# Fitting a nanobody to a zinc-finger protein

A protein surface that mixes charged and oily side chains poses a chemical problem: a binder must cover the nonpolar patches without stranding charges away from water. Here that surface belongs to a transcription factor zinc-finger domain-containing protein from Pseudoalteromonas phenolica, and the binder is a nanobody.

Target sequence, possibly a single domain: MQCYQCNVKLEYDLTEIHTGYGCSECHGAWLPAKFLKAIGTVKEFDYMVFVGQVQSQVKESTELTCPSGCGQLHRHFFENSHFSYCHSCFGAWFKQGELKGFLHNFRDAKDIRVLDTADRINGLDILFDLLK

Starting nanobody: QVQLVESGGGLVQAGGSLRLSCAASGFTFPIDDEYWYRQAPGKEREWVAAIDADNGRTEYADSVKGRFTISRDNAKNTVYLQMNSLKPEDTAVYYCYVLSDDDYWGQGTQVTVSA

The two are predicted to dock like this:
Amino acid sequence: MQCYQCNVKLEYDLTEIHTGYGCSECHGAWLPAKFLKAIGTVKEFDYMVFVGQVQSQVKESTELTCPSGCGQLHRHFFENSHFSYCHSCFGAWFKQGELKGFLHNFRDAKDIRVLDTADRINGLDILFDLLK
Amino acid sequence: QVQLVESGGGLVQAGGSLRLSCAASGFTFPIDDEYWYRQAPGKEREWVAAIDADNGRTEYADSVKGRFTISRDNAKNTVYLQMNSLKPEDTAVYYCYVLSDDDYWGQGTQVTVSA
Repeated sequence: MQCYQCNVKLEYDLTEIHTGYGCSECHGAWLPAKFLKAIGTVKEFDYMVFVGQVQSQVKESTELTCPSGCGQLHRHFFENSHFSYCHSCFGAWFKQGELKGFLHNFRDAKDIRVLDTADRINGLDILFDLLK
Repeated sequence: QVQLVESGGGLVQAGGSLRLSCAASGFTFPIDDEYWYRQAPGKEREWVAAIDADNGRTEYADSVKGRFTISRDNAKNTVYLQMNSLKPEDTAVYYCYVLSDDDYWGQGTQVTVSA
């Protein structure tokens, strides 16, 4: 995957279930749809509410290309946080600082009903490392 | 081979009902979240409904809330869209989509609602 803003390869950490991508140059992050859903295992983040609200918004075009090659990203918001979203593969691009702000909207999950503790830990560790 | 096949489309008068089906085959693991989209001529593809694979929660576009119901039969690997109180503005090709690392879209089924 490429950072289309910087023309560099995105850095990543792969798990069986979740992969997140970051640009070491601009500090943007690309989260595929399954990663976005997995945020709900560690944060009070309701993925279905997120999908419903984003999909109901006006699609504001951007100059950004989906890192998966799907086409143009569109500007959206959720809980006062902004990001660029792919309506073909449902991933999200976060500019520098946007992902930290996005995650700050949500408290840590109190009822841990997770598929796997390893998935939760790996997802968060990769994300925090890439954002630094 | 993973395949999604939509069916149940057709011509119906305003106020009528249709039930769309999306049959999934070729998956080796449990199917993840499923979506219905629609596309009217000359318009962008529009999200209609979603169903969560893990807990069965549903979400709907405002334009269809209260009229459309998404449901799933796990034994048949089939998702349904029950469309009631149909309006001419519901005329579109309806597509199903499965959340995955590879985009899985059906071929679409035409729904036409006459005044």

Numbering runs sequentially along each chain, not by an antibody scheme. All structures and binding changes here come from a computational model, not from measurement.

The largely helical site presents Lys34, Lys37, Asp46 and Lys59 alongside nonpolar Met48 and Phe90. Each variant mutates the nanobody and is compared with the parent sequence, the best design up to that point.

## D33E/A50W

Asp33 in CDR1 forms a salt bridge with target Lys37 and lies against it and Met48, while Ala50 in CDR2 grazes that methionine. What happens when both grow?

Prediction: The pair is computed to be unfavorable. No reliable pose emerges. Tryptophan may crowd the target's helix, but the two effects cannot be separated.

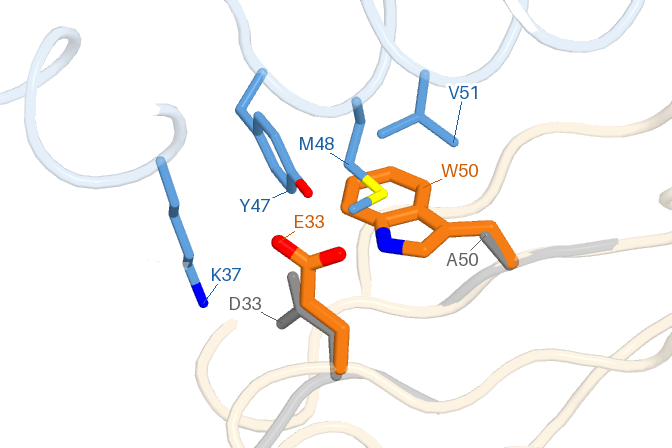
D33E/A50W on the parent's pose near target Lys37, Tyr47, Met48 and Val51, with old side chains gray, new ones orange and target residues blue. Dashes in these pictures mark polar contacts in a single prediction; the discussion ignores those that don't recur across predictions.

## R57K

Arg57 in CDR2 pairs with target Asp46. How does lysine compare?

Prediction: The swap is computed to be about neutral and is not kept. Lys57 makes the same salt bridge, suggesting that either positive group serves.

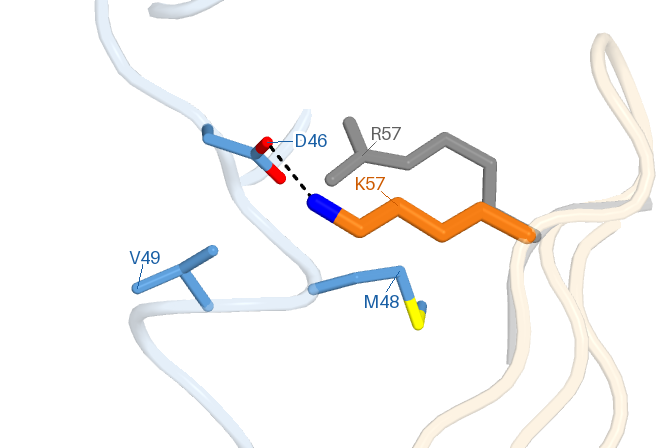
R57K beside target Asp46, Met48 and Val49.

## D52F

Asp52 in CDR2 pairs with target Lys37 and touches Met48. What does an aromatic ring do here?

Prediction: Phenylalanine is computed to be unfavorable. The binder's placement becomes uncertain, perhaps because the ring adds bulk while removing a partner for the lysine.

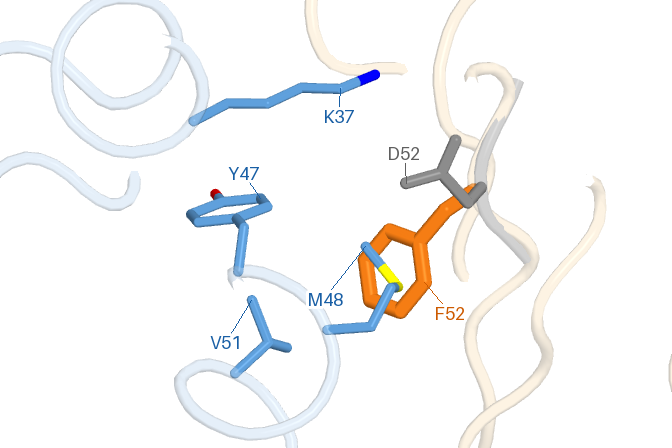
D52F on the parent's pose, with target Lys37, Tyr47, Met48 and Val51.

## D103Q

Asp103 in CDR3 rests against target Cys89. What follows from substituting a longer, neutral amide?

Prediction: This mutation is computed to be favorable and enters the parent sequence. Gln103 reaches target Ser88 as well as Cys89. Binder Tyr97 hydrogen-bonds to the Ser88 backbone and binder Leu99 meets target Cys89 and Phe90, although binder Tyr37 leaves Phe90. An amide probably costs less to bury here than a carboxylate.

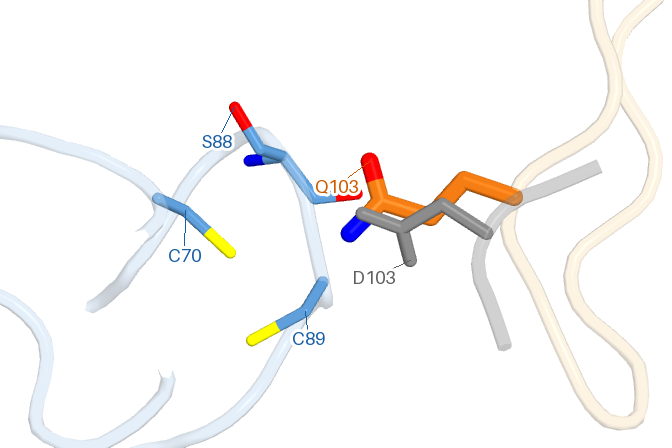
D103Q near target Cys70, Ser88 and Cys89.

## D102G

Asp102 in CDR3 has no persistent contact with the target. Does removing its side chain matter?

Prediction: Glycine is computed to be favorable and is carried forward. It makes no steady contact either, so contacts do not explain the gain. Greater loop freedom or reduced negative charge might.

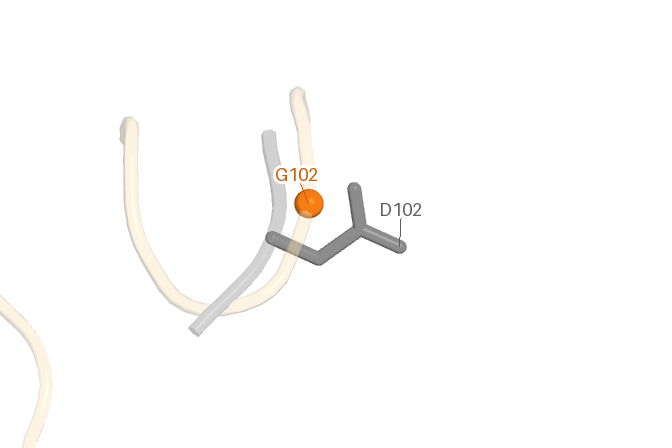
D102G, with no target residue close enough to draw.

## D33L/E59K

Asp33 still engages target Lys37 and Met48, and Glu59 in CDR2 lies against target Met48 and Val49. What is the effect of making one nonpolar and the other positive?

Prediction: Computed binding is essentially unchanged, and the parent sequence stays. In a shifted pose, Leu33 meets target Tyr47 and Met48, and Lys59 adds a salt bridge to target Asp46. Binder Asp32 picks up target Lys37 as binder Asp52 releases it. Gains and losses may cancel.

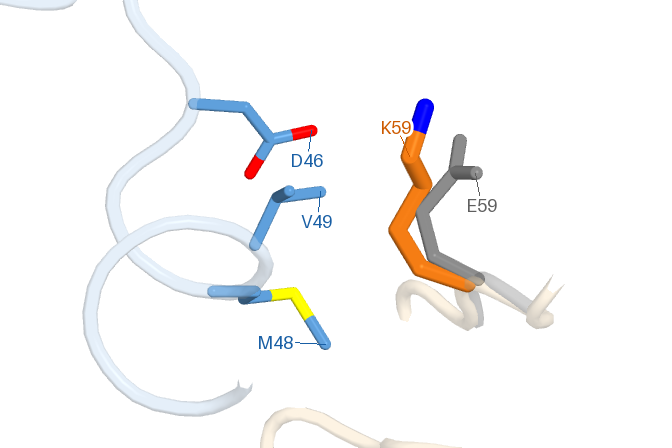
E59K near target Asp46, Met48 and Val49, with the old binder laid onto the new pose.

## Y35W/D54R

Tyr35 in CDR1 touches target Phe90, and Asp54 in CDR2 pairs with target Lys37. How does a larger ring combined with a charge reversal fare?

Prediction: Together they are computed to be favorable, and both are adopted. Trp35 settles against target Tyr47, Met48 and Val51, while Arg54 finds no steady partner. Binder Asp32 takes over from Asp52 at target Lys37, and binder Tyr37 regains target Phe90. Better nonpolar coverage is plausible, but neither mutation is tested alone.

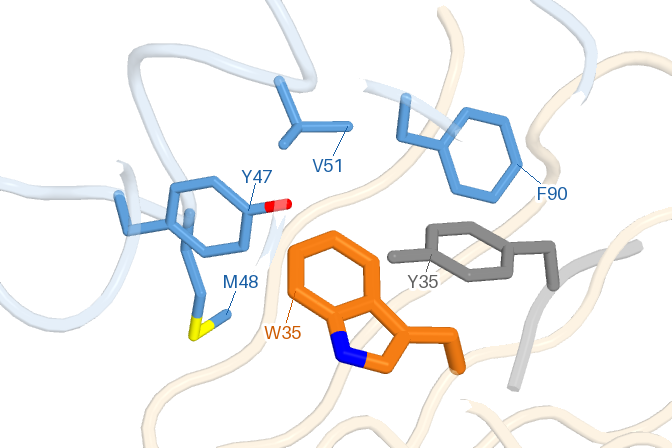
Y35W among target Tyr47, Met48, Val51 and Phe90.

## D33L/W35Y

Asp33 contacts target Lys37 and Met48, and Trp35 covers target Tyr47, Met48 and Val51. What if leucine is paired with a return to tyrosine?

Prediction: The variant is computed to be favorable and becomes the parent sequence. Leu33 rests on target Met48 and Tyr35 on Val51, while binder Tyr37 gains a hydrogen bond to target Gln55. With Asp32 serving the lysine, position 33 may be free to turn nonpolar, though the credit belongs to the pair.

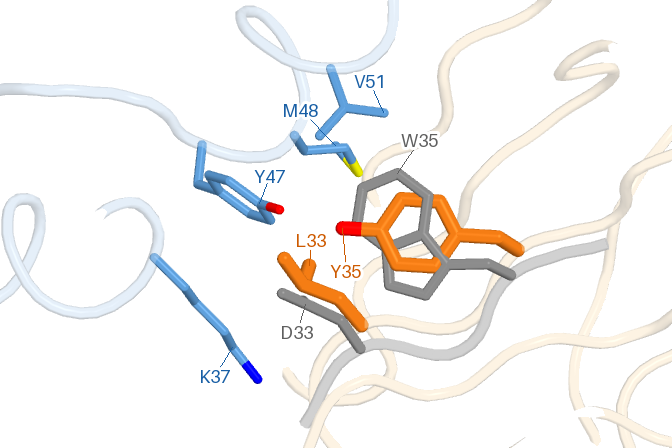
D33L/W35Y near target Lys37, Tyr47, Met48 and Val51.

## Y35L/I51L

Tyr35 lies against target Val51, and Ile51 in CDR2 only brushes target Met48. How do leucines behave in their place?

Prediction: This combination is computed to be strongly unfavorable and is dropped. The pose moves, taking Leu35 to target Phe90 while Leu51 stays peripheral. Salt bridges from binder Asp32 to target Lys37 and binder Glu44 to target Lys59 break. Either mutation could be responsible.

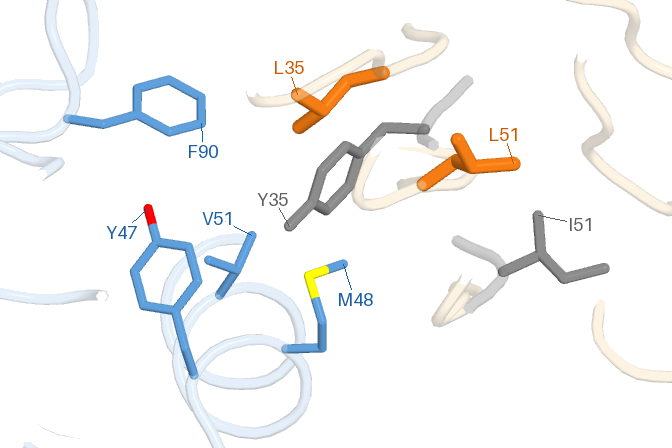
Y35L/I51L with target Tyr47, Met48, Val51 and Phe90.

## D32Q/R57N

Asp32 in CDR1 pairs with target Lys37, while Arg57 pairs with target Asp46 and touches Met48. What happens when both become amides?

Prediction: The computed effect is strongly unfavorable. No dependable pose is found. Neither amide can form a salt bridge, a likely cause, though their separate shares are unknown.

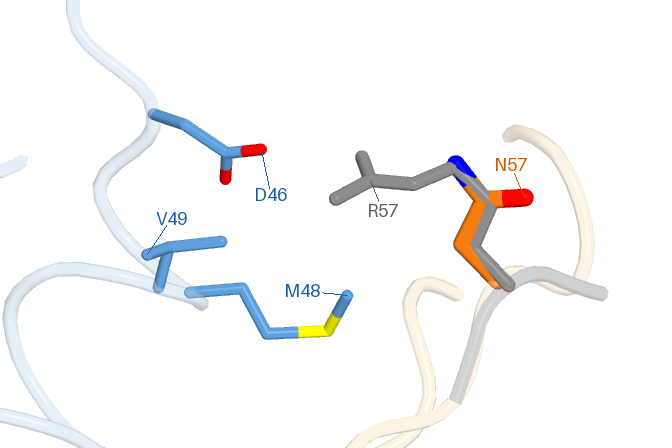
R57N on the parent's pose, near target Asp46, Met48 and Val49.

## I51P

Ile51 makes only glancing contact with target Met48. What does proline do here?

Prediction: Proline is computed to be highly unfavorable. The complex has no well-defined pose. This position usually faces a nanobody's core, so altered internal packing or backbone shape may disturb CDR2.

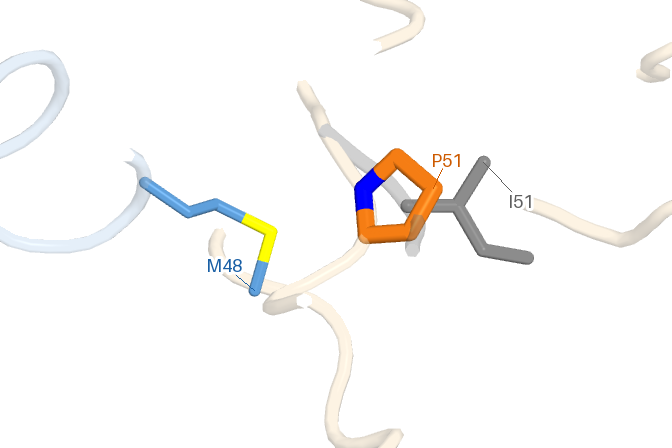
I51P on the parent's pose, beside target Met48.

## D32L

Asp32 forms a salt bridge with target Lys37. How does a nonpolar side chain of similar size compare?

Prediction: On its own, D32L is computed to be strongly unfavorable. Placement is again unreliable. As with glutamine, the negative charge is gone, suggesting that this parent sequence depends on it.

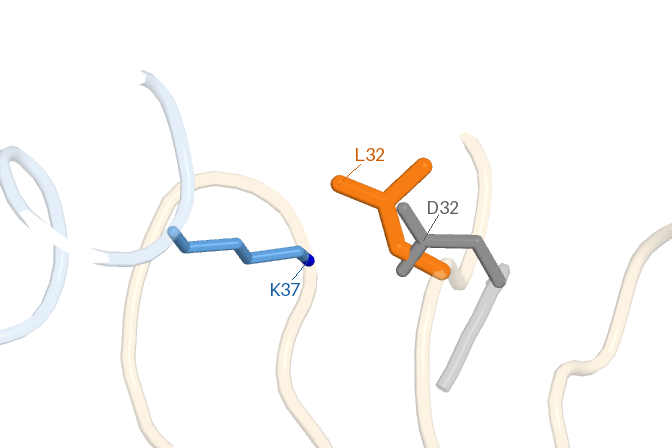
D32L on the parent's pose, beside target Lys37.

## I51M

Ile51 sits just within reach of target Met48. What changes with a flexible, unbranched side chain?

Prediction: Methionine is computed to be very unfavorable. It too only grazes the target, yet the pose shifts. Binder Tyr35 moves onto target Met48 and Gly52, binder Tyr37 loses target Gln55 and Phe90, and binder Glu44 loses target Lys59. Every replacement tried at 51 accompanies a large predicted loss, hinting that isoleucine's shape supports the loop.

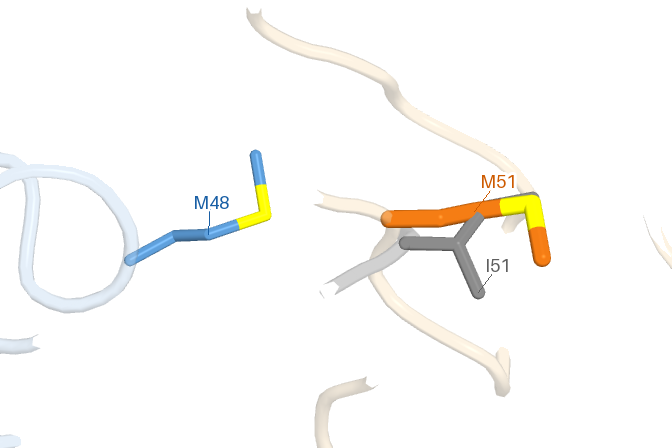
I51M beside target Met48.

## L99R/S100D

In CDR3, Leu99 nestles among target Ala33, Lys34, Lys37 and Tyr47, with a backbone hydrogen bond to Lys37. Ser100 skims target Lys34. What comes of charging both positions?

Prediction: A strongly unfavorable change is computed. Arg99 hydrogen-bonds to target Tyr47 and Tyr85 and touches Val51 and Phe90, while Asp100 just reaches Phe90. The pose shifts, with the same losses as in I51M. Leucine's original niche may suit a charge poorly, though Asp100 could contribute.

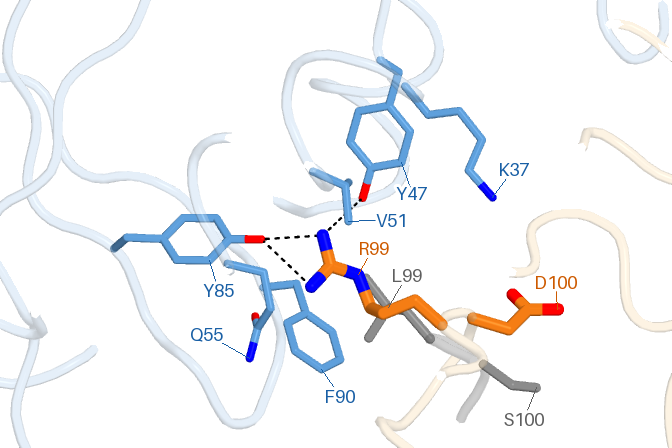
L99R/S100D near target Lys37, Tyr47, Val51, Gln55, Tyr85 and Phe90, with the old binder laid onto the new pose.

## L99Q

Leu99 contacts target Ala33, Tyr47 and both nearby lysines. How does an uncharged polar residue fare?

Prediction: Glutamine is computed to be strongly unfavorable. It hydrogen-bonds to target Tyr47 and touches Val51 and Phe90, but abandons the lysines as the same shift recurs. Taken with arginine, this suggests a need for nonpolar packing.

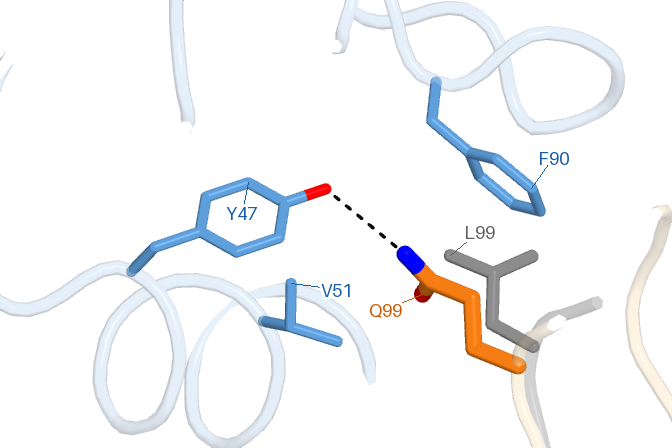
L99Q near target Tyr47, Val51 and Phe90, with the old binder laid onto the new pose.

## L33F

Leu33 rests on target Met48. What does a larger hydrophobic group do?

Prediction: The ring is computed to be highly unfavorable. Phe33 adds contact with target Tyr47, but the binder shifts and its Tyr37 and Glu44 again lose their partners. The extra bulk probably disturbs the wider fit.

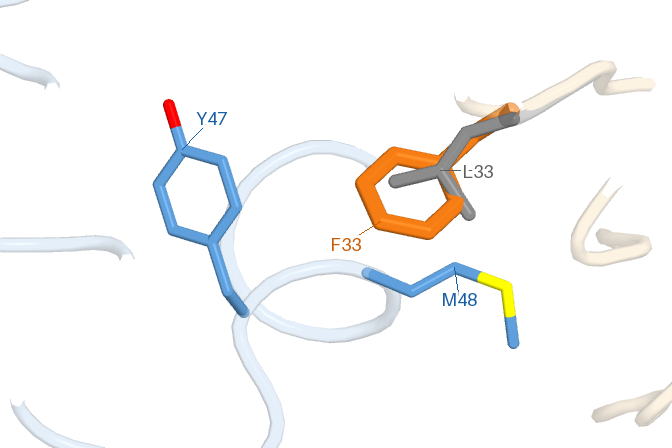
L33F near target Tyr47 and Met48, with the old binder laid onto the new pose.

## The resulting design

The best design carries D33L/D54R/D102G/D103Q. It has a confidently modelled interface and is computed to be far more favorable than the starting nanobody.

Final sequence: QVQLVESGGGLVQAGGSLRLSCAASGFTFPIDLEYWYRQAPGKEREWVAAIDARNGRTEYADSVKGRFTISRDNAKNTVYLQMNSLKPEDTAVYYCYVLSDGQYWGQGTQVTVSA

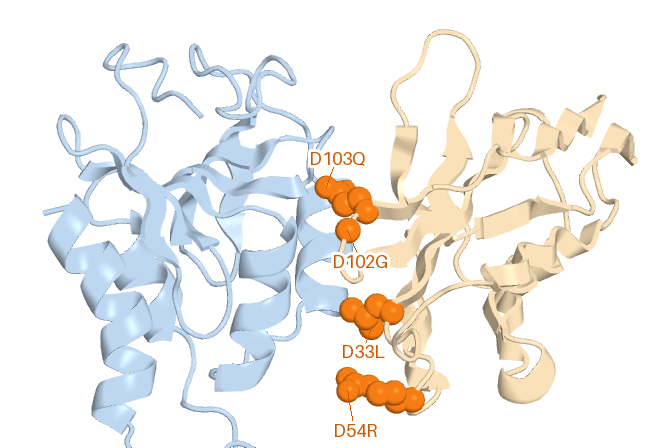
The final complex, with the target pale blue, the binder pale orange and side chains that differ from the start as orange spheres.

## What this target wants

The predictions favor a nonpolar center bordered by matched charges. On the binder, that means an acid at 32 for target Lys37 and a positive residue at 57 for target Asp46. They favor leucine at 33 against target Met48, an aromatic at 35 near target Val51, and leucine at 99 among target Ala33, Lys34, Lys37 and Tyr47. In CDR3, they prefer glycine at 102 and glutamine at 103, which finally hydrogen-bonds to the backbone of target Cys89.

Several unmutated binder residues also carry the modelled interface: Tyr37, Tyr97 and Trp105 cover target Phe90, Tyr37 hydrogen-bonds to target Gln55, and Glu44 pairs with target Lys59.

The predictions argue against neutralizing binder position 32, making 99 polar, placing phenylalanine at 33 or 52, or replacing Ile51. They also disfavor gaining a local contact at the expense of the overall pose.